# Tuning a nanobody against an NTF2 family protein

The starting design is a nanobody that leans on its CDR2 loop and nearby framework to meet its target, a nuclear transport factor 2 (NTF2) family protein from Sphingobacteriales. Every structure here is a model, and every effect on binding is predicted from those models, not measured.

Target: MKINNLIIITMAAALSACIKTDNRGAANTAAAKSMFEAFNRHDWKAMANHYADTASFLDPSFGPQYVKKTRAETAEKYTAMQQMFADIKDDIDAIHASGDVVVVEFTSSGTPQGGQKWHLPICSVLTFNKDGKIIKDATYYDNE

Starting nanobody: EVQLVESGGGLVQAGGSLRLSCVASGITNSLNPKAWYRQPPGNERDWVATIFMGFKLRADSVKGRFTVSRDNAKNTLYLQMNSLEPEDTATYYCWDGKSKIWGQGTLVTVSS

The two are predicted to dock like this:
Amino acid sequence: MKINNLIIITMAAALSACIKTDNRGAANTAAAKSMFEAFNRHDWKAMANHYADTASFLDPSFGPQYVKKTRAETAEKYTAMQQMFADIKDDIDAIHASGDVVVVEFTSSGTPQGGQKWHLPICSVLTFNKDGKIIKDATYYDNE
Amino acid sequence: EVQLVESGGGLVQAGGSLRLSCVASGITNSLNPKAWYRQPPGNERDWVATIFMGFKLRADSVKGRFTVSRDNAKNTLYLQMNSLEPEDTATYYCWDGKSKIWGQGTLVTVSS
């Protein structure tokens, strides 16, 4: 096994790729922020358009495996969510980017009819394609 | 038309457990939000828990003690209530978020 040669080639290629794709990290971060702004305006069509036509989702509410969802299915979900929580809002707490991946830590909140506002810390790991669309969304939170 | 029927209420000692059931009939699906509310004697109806497409939320007063769940095959919503306190004494209602229909309620009395 040629570990030394592989390490040298990998380090040089990784550095070159990192330098050449630095604008993608910033663009992907801006796209993620724009998606959260659309979410907070309750513009579900604009929010869903940040995803590719079909994207893979991992979410405790869907079970333990990735499921494929279309833009329309995503918009429909949040249209229904808004009927339960008219003030639903996702506040970004931190955002981190590396290559094609953006990690967003945020606090989701909403007020049920006849109840107090709930707060839920969430972490979403978003993978972007070369067109700046999300193709994979792994979301983690306490769903007990 | 959606109909909701609660059951499982009763008298229980403080620290005990009960499991409430809400059977739904009529036009309903997994996209319809479902919730539990409760009305303590002499007080207004108060939100307890919501389930929406597997997403679960609970009032702070019942966190760690109450768990909401759904069996879609049986069209049944559950509320598992553990570590019950006298303050949990109330009539518990099931609610369908799409149709805005309430069940008739089931009484839970927690004695000290």

Residues are numbered sequentially along each chain, not by an antibody scheme. The nanobody's P33, T50, F52 and W95 lie along a target helix running from K77 to M84. Its F55 and L57 cover a neighboring hydrophobic surface, while the backbone at G54 and K56 hydrogen-bonds to target N143. Framework residues Y37 and W47 meet the target loop around Q113.

Replacements are always in the nanobody. Each design is made from, and compared with, the best so far: the reference.

1. In CDR2, F52 rests on the target's K77, A80 and M81, and F55 on its S61, M81, L120 and Y141. Do F52Y and F55W together reduce affinity? No, predicted affinity seems steady, and the reference stays. Y52 shifts to target A80 and M84, and W55 keeps the old partners except L120. The larger rings appear to fit without adding anything.

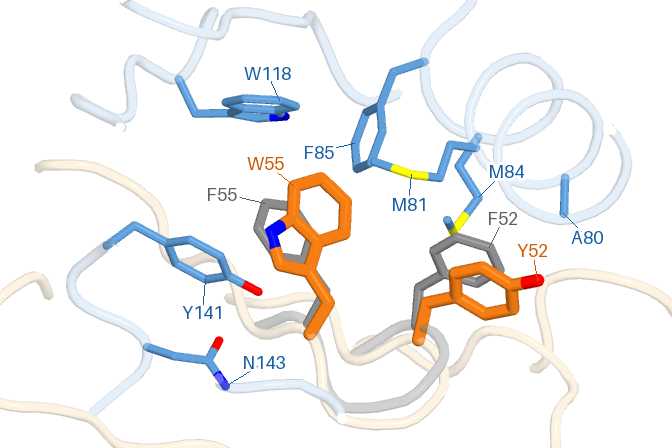
F52Y and F55W near target A80, M81, M84 and Y141, with old side chains in gray, new ones in orange and target residues in blue. Each close-up shows one of several predicted models, with close polar atoms joined by dashes; some don't hold up in repeat predictions, and the text doesn't count them.

2. G54 offers only its backbone to target N143, while F55 next door lies against M81, L120 and Y141. Does the G54R, F55V variant bind less well than the reference? Yes, it is predicted to bind less well. R54 keeps the hydrogen bond and reaches target S61 and G63, but V55 touches only S61. Valine is probably too short to cover the hydrophobic patch, though the two changes are not separated.

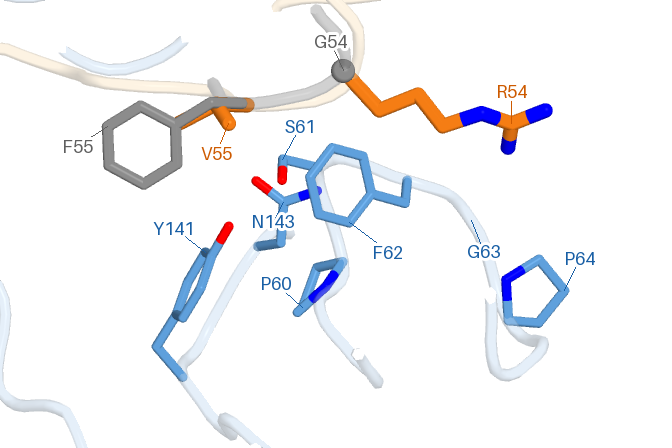
G54R and F55V beside the target's P60 to P64 stretch, Y141 and N143.

3. T50 sits against target M84 and F85, F52 against the helix, and L57 against F85 and W118. T50Y, F52G and L57F: keep or toss? Toss; modelled binding is far worse. Y50 retains its partners, but G52 has no stable contact, F57 loses F85, and K56 lets go of target N143. Removing one side chain while enlarging two others may upset the seating of CDR2.

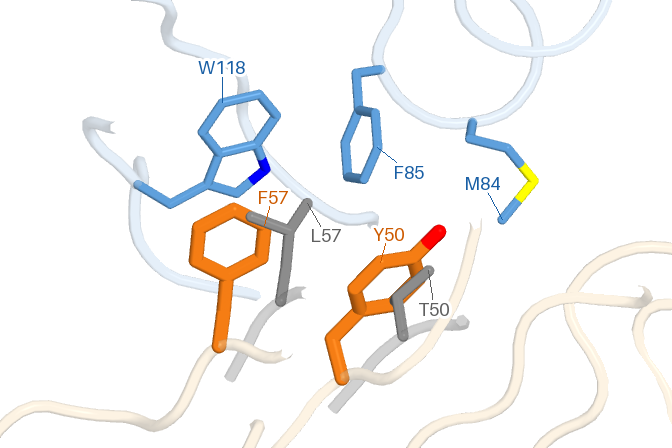
T50Y and L57F with target M84, F85 and W118.

4. F52 covers target K77, A80 and M81, and R58 hydrogen-bonds to the backbone of E144. Does pairing F52W with R58H lower affinity? Yes, computed affinity drops. W52 gives up A80, and H58 only grazes E144. Histidine likely lacks arginine's reach, although the bulky tryptophan could also be responsible.

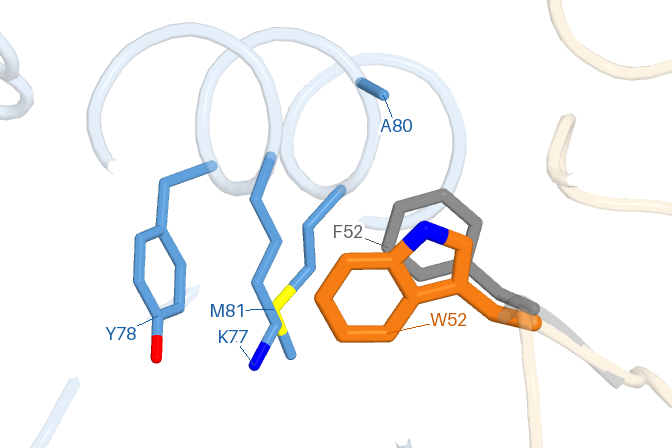
F52W against target K77, Y78, A80 and M81.

5. G54 bonds to target N143, and L57 nestles against F85 and W118. Is a design with G54N and L57W a weaker binder than the reference? Yes, far weaker in the prediction. N54 trades N143 for target S61. W57 spreads onto M81 and M84, while F55 loses L120. The tryptophan may crowd its neighbor, so touching more of the target need not mean fitting it better.

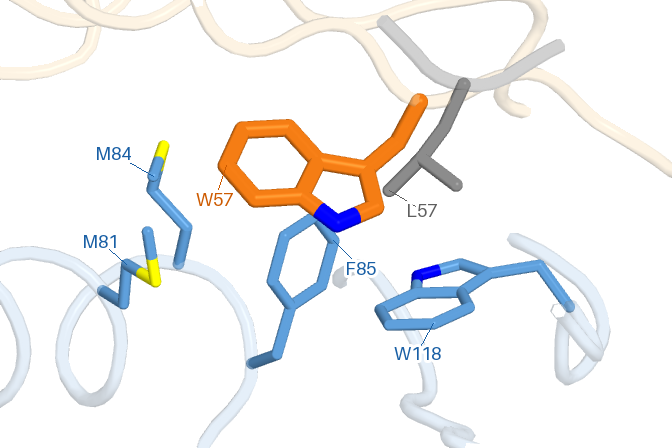
L57W among target M81, M84, F85 and W118.

6. F52Y alone adds a hydroxyl to the ring that lies on target K77, A80 and M81. Is it worth keeping? It could go either way, since predicted binding is about the same, so the reference stands. Y52 holds those contacts and adds M84. The hydroxyl finds no hydrogen-bond partner on the target, which may be why little changes.

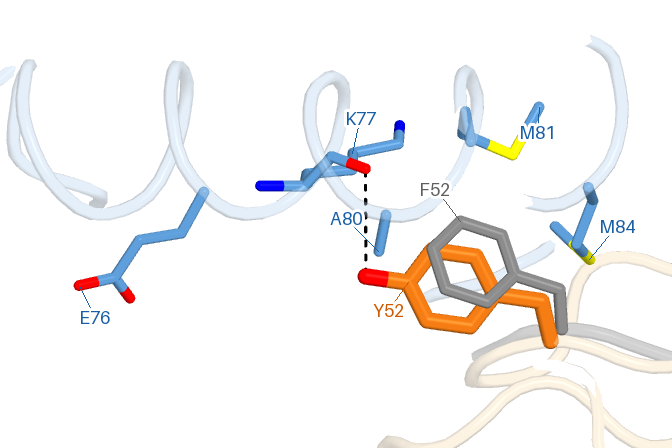
F52Y along the target helix at K77, A80, M81 and M84.

7. W95, in CDR3, leans on target M84. Does W95I cost affinity? No, modelled affinity holds steady, and W95 stays. I95 makes no lasting contact, but the nanobody's F52 now reaches M84. Either the tryptophan contributes little or F52 makes up for it.

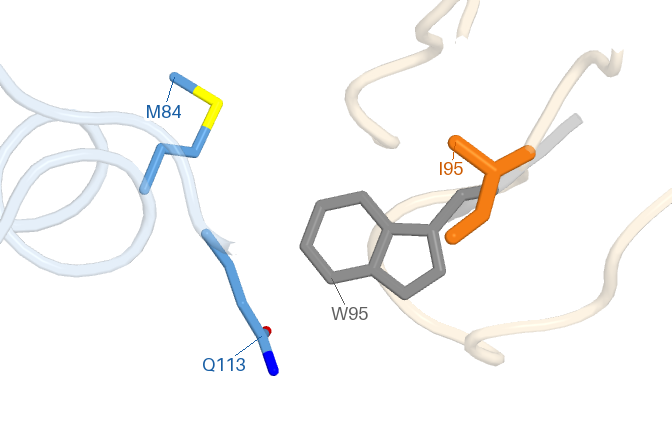
W95I near target M84 and Q113.

8. T50 touches target M84 and F85, and both F52 and F55 touch M81. Does the T50S, F52W, F55W variant bind less well than the reference? Yes, it is expected to bind far less well. No reliable pose emerges, so contacts cannot explain the result. W55 was tolerated beside Y52, but two tryptophans around the same methionine may be too much, and S50 could play a part.

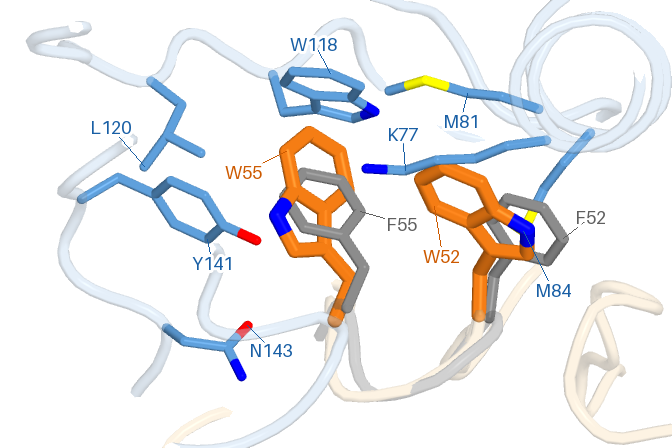
F52W and F55W with target K77, M81, W118, L120 and Y141.

9. G54 and R58 hydrogen-bond to target N143 and E144, respectively. Keep or toss G54Q with R58L? Toss; computed binding worsens. Q54 keeps its bond and adds a backbone bond to target S61, but L58 hardly meets E144. Leucine's side chain cannot donate a hydrogen bond, and this is the second decline to involve losing R58, which casts suspicion on that replacement.

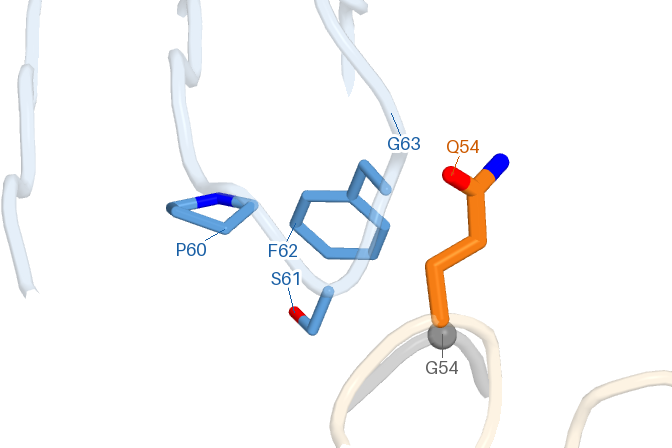
G54Q next to target P60, S61, F62 and G63.

10. L31 in CDR1 brushes target E76 and A80, and K100 in CDR3 brushes Q83. Do L31V and K100L reduce affinity? No, predicted affinity rises, and this design becomes the reference. Neither new residue makes a consistent contact, and W47 loses its backbone bond to target G114. The contacts do not explain the gain, and neither replacement can be credited alone.

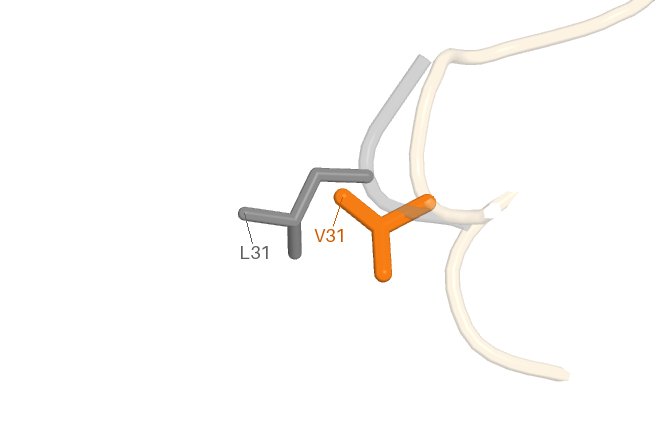
L31V, with the earlier binder laid onto the new pose and no target residue close enough to draw.

11. L57 still lies on target F85 and W118. Does the L57R variant bind less well than the new reference? No, about as well by prediction, so it is not adopted. R57 leaves F85, lies along W118 and L120, and hydrogen-bonds to the backbone of target D142. Arginine's long, flexible stem and polar tip seem to offset the lost leucine packing.

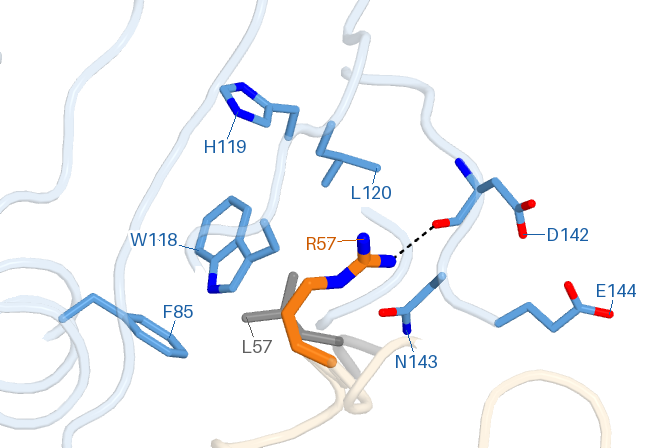
L57R near target F85, W118, L120 and D142.

12. K56 meets target N143 with both a backbone hydrogen bond and close packing. K56S: keep or toss? Toss; predicted binding falls sharply. The hydrogen bond survives, but the packing goes and the nanobody shifts. W47 comes off target W118, and R58 loses a salt bridge to D142 that it makes in the reference. Lysine's length or charge probably helps hold the pose.

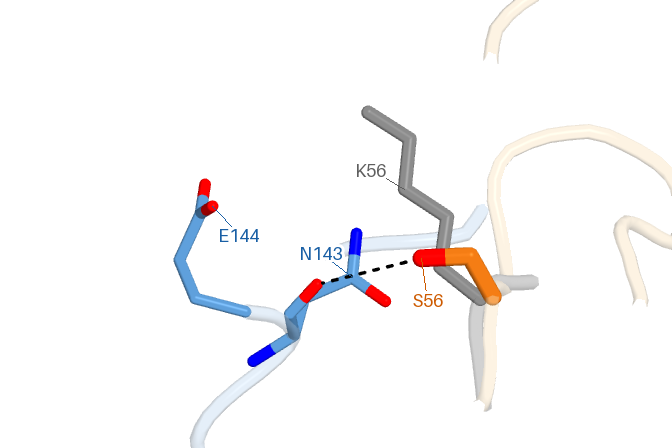
K56S beside target N143 and E144.

13. In the current reference, F52 rests on target A80, M81 and M84. Does F52Q weaken affinity? No, computed affinity increases greatly, making this the reference. Q52 hydrogen-bonds to the backbone of target K77 and still touches M81. The pose shifts, bringing V31 onto target E76, P33 onto A80 and Y37 onto M84, though the R58 salt bridge is lost. A slimmer side chain with a polar anchor likely lets the nanobody settle against the helix.

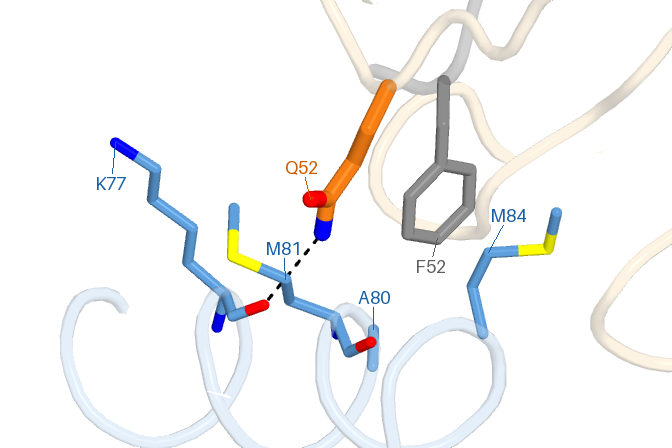
F52Q with target K77, A80, M81 and M84.

14. F55 covers target S61, M81, L120 and Y141, and R58 bonds to E144. Does the F55L, R58P variant bind less well than the reference? Yes, the modelled binding is far poorer. There is no trustworthy pose to inspect. Leucine offers less surface than the ring, and proline removes arginine's donors while constraining the backbone, so either could do the damage.

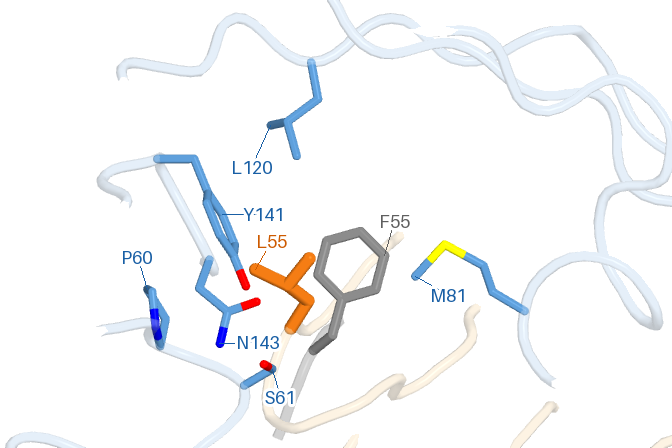
F55L, laid onto the earlier design's pose, near target S61, M81, L120 and Y141.

15. G54 now makes backbone bonds to target S61 and N143, L57 sits on F85 and W118, and G97 in CDR3 just skims Q83. Keep or toss G54R, L57I and G97A? Keep; predicted binding improves. R54 retains both bonds and lies against S61 and G63, I57 keeps leucine's partners, and A97 presses on Q83 and M84. Replacing the glycines plausibly fills gaps, though no single change is isolated. R54 succeeding here also suggests that F55V was the trouble in design 2.

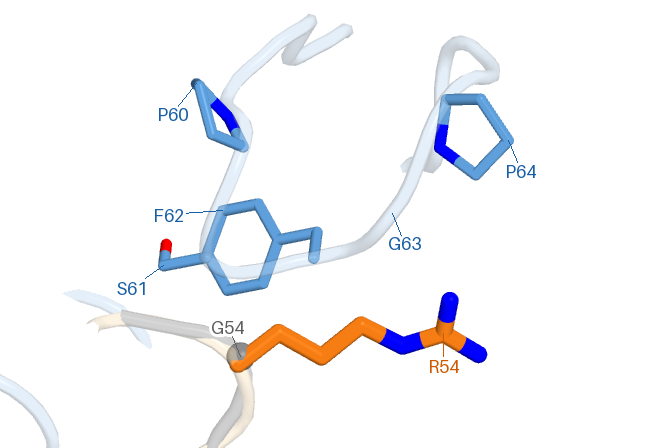
G54R against the target's P60 to P64 stretch.

That last design is the best overall. It carries L31V, F52Q, G54R, L57I, G97A and K100L, has a confidently modelled interface, and is predicted to bind far better than the start.

Final nanobody: EVQLVESGGGLVQAGGSLRLSCVASGITNSVNPKAWYRQPPGNERDWVATIQMRFKIRADSVKGRFTVSRDNAKNTLYLQMNSLEPEDTATYYCWDAKSLIWGQGTLVTVSS

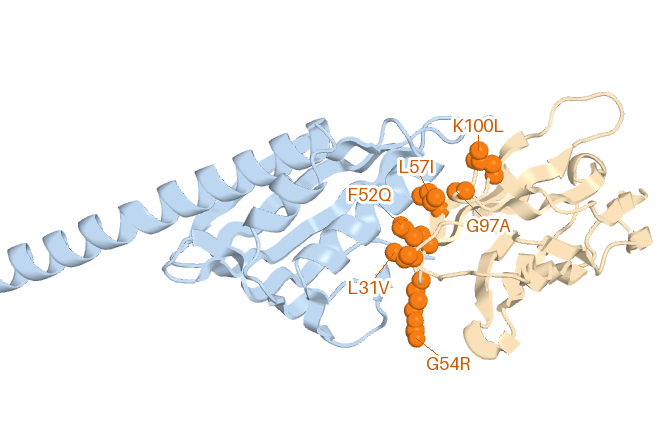
The final complex, with the target in pale blue, the nanobody in pale orange and side chains that differ from the start as orange spheres.

So what does this target want? The predictions favor a nanobody whose CDR2 carries the interface, supported by framework Y37 and W47. The clearest gain is glutamine at 52, bonding to the backbone of target K77. Position 55 favors an aromatic ring over target M81, L120 and Y141. Lysine is best retained at 56 beside target N143, and probably arginine at 58 for E144.

Position 57 suits leucine or isoleucine against target F85 and W118, and tolerates arginine. Small residues at 33, 35, 50 and 97 surround target M84. Arginine at 54, alanine at 97, valine at 31 and leucine at 100 are supported only in combination.

The predictions disfavor serine at 56 and designs that shrink 55 or replace R58. They also disfavor designs with rings at 50 or 57, or with tryptophan or glycine at 52. Apart from K56S, those warnings come from combined replacements, so the blame is less certain.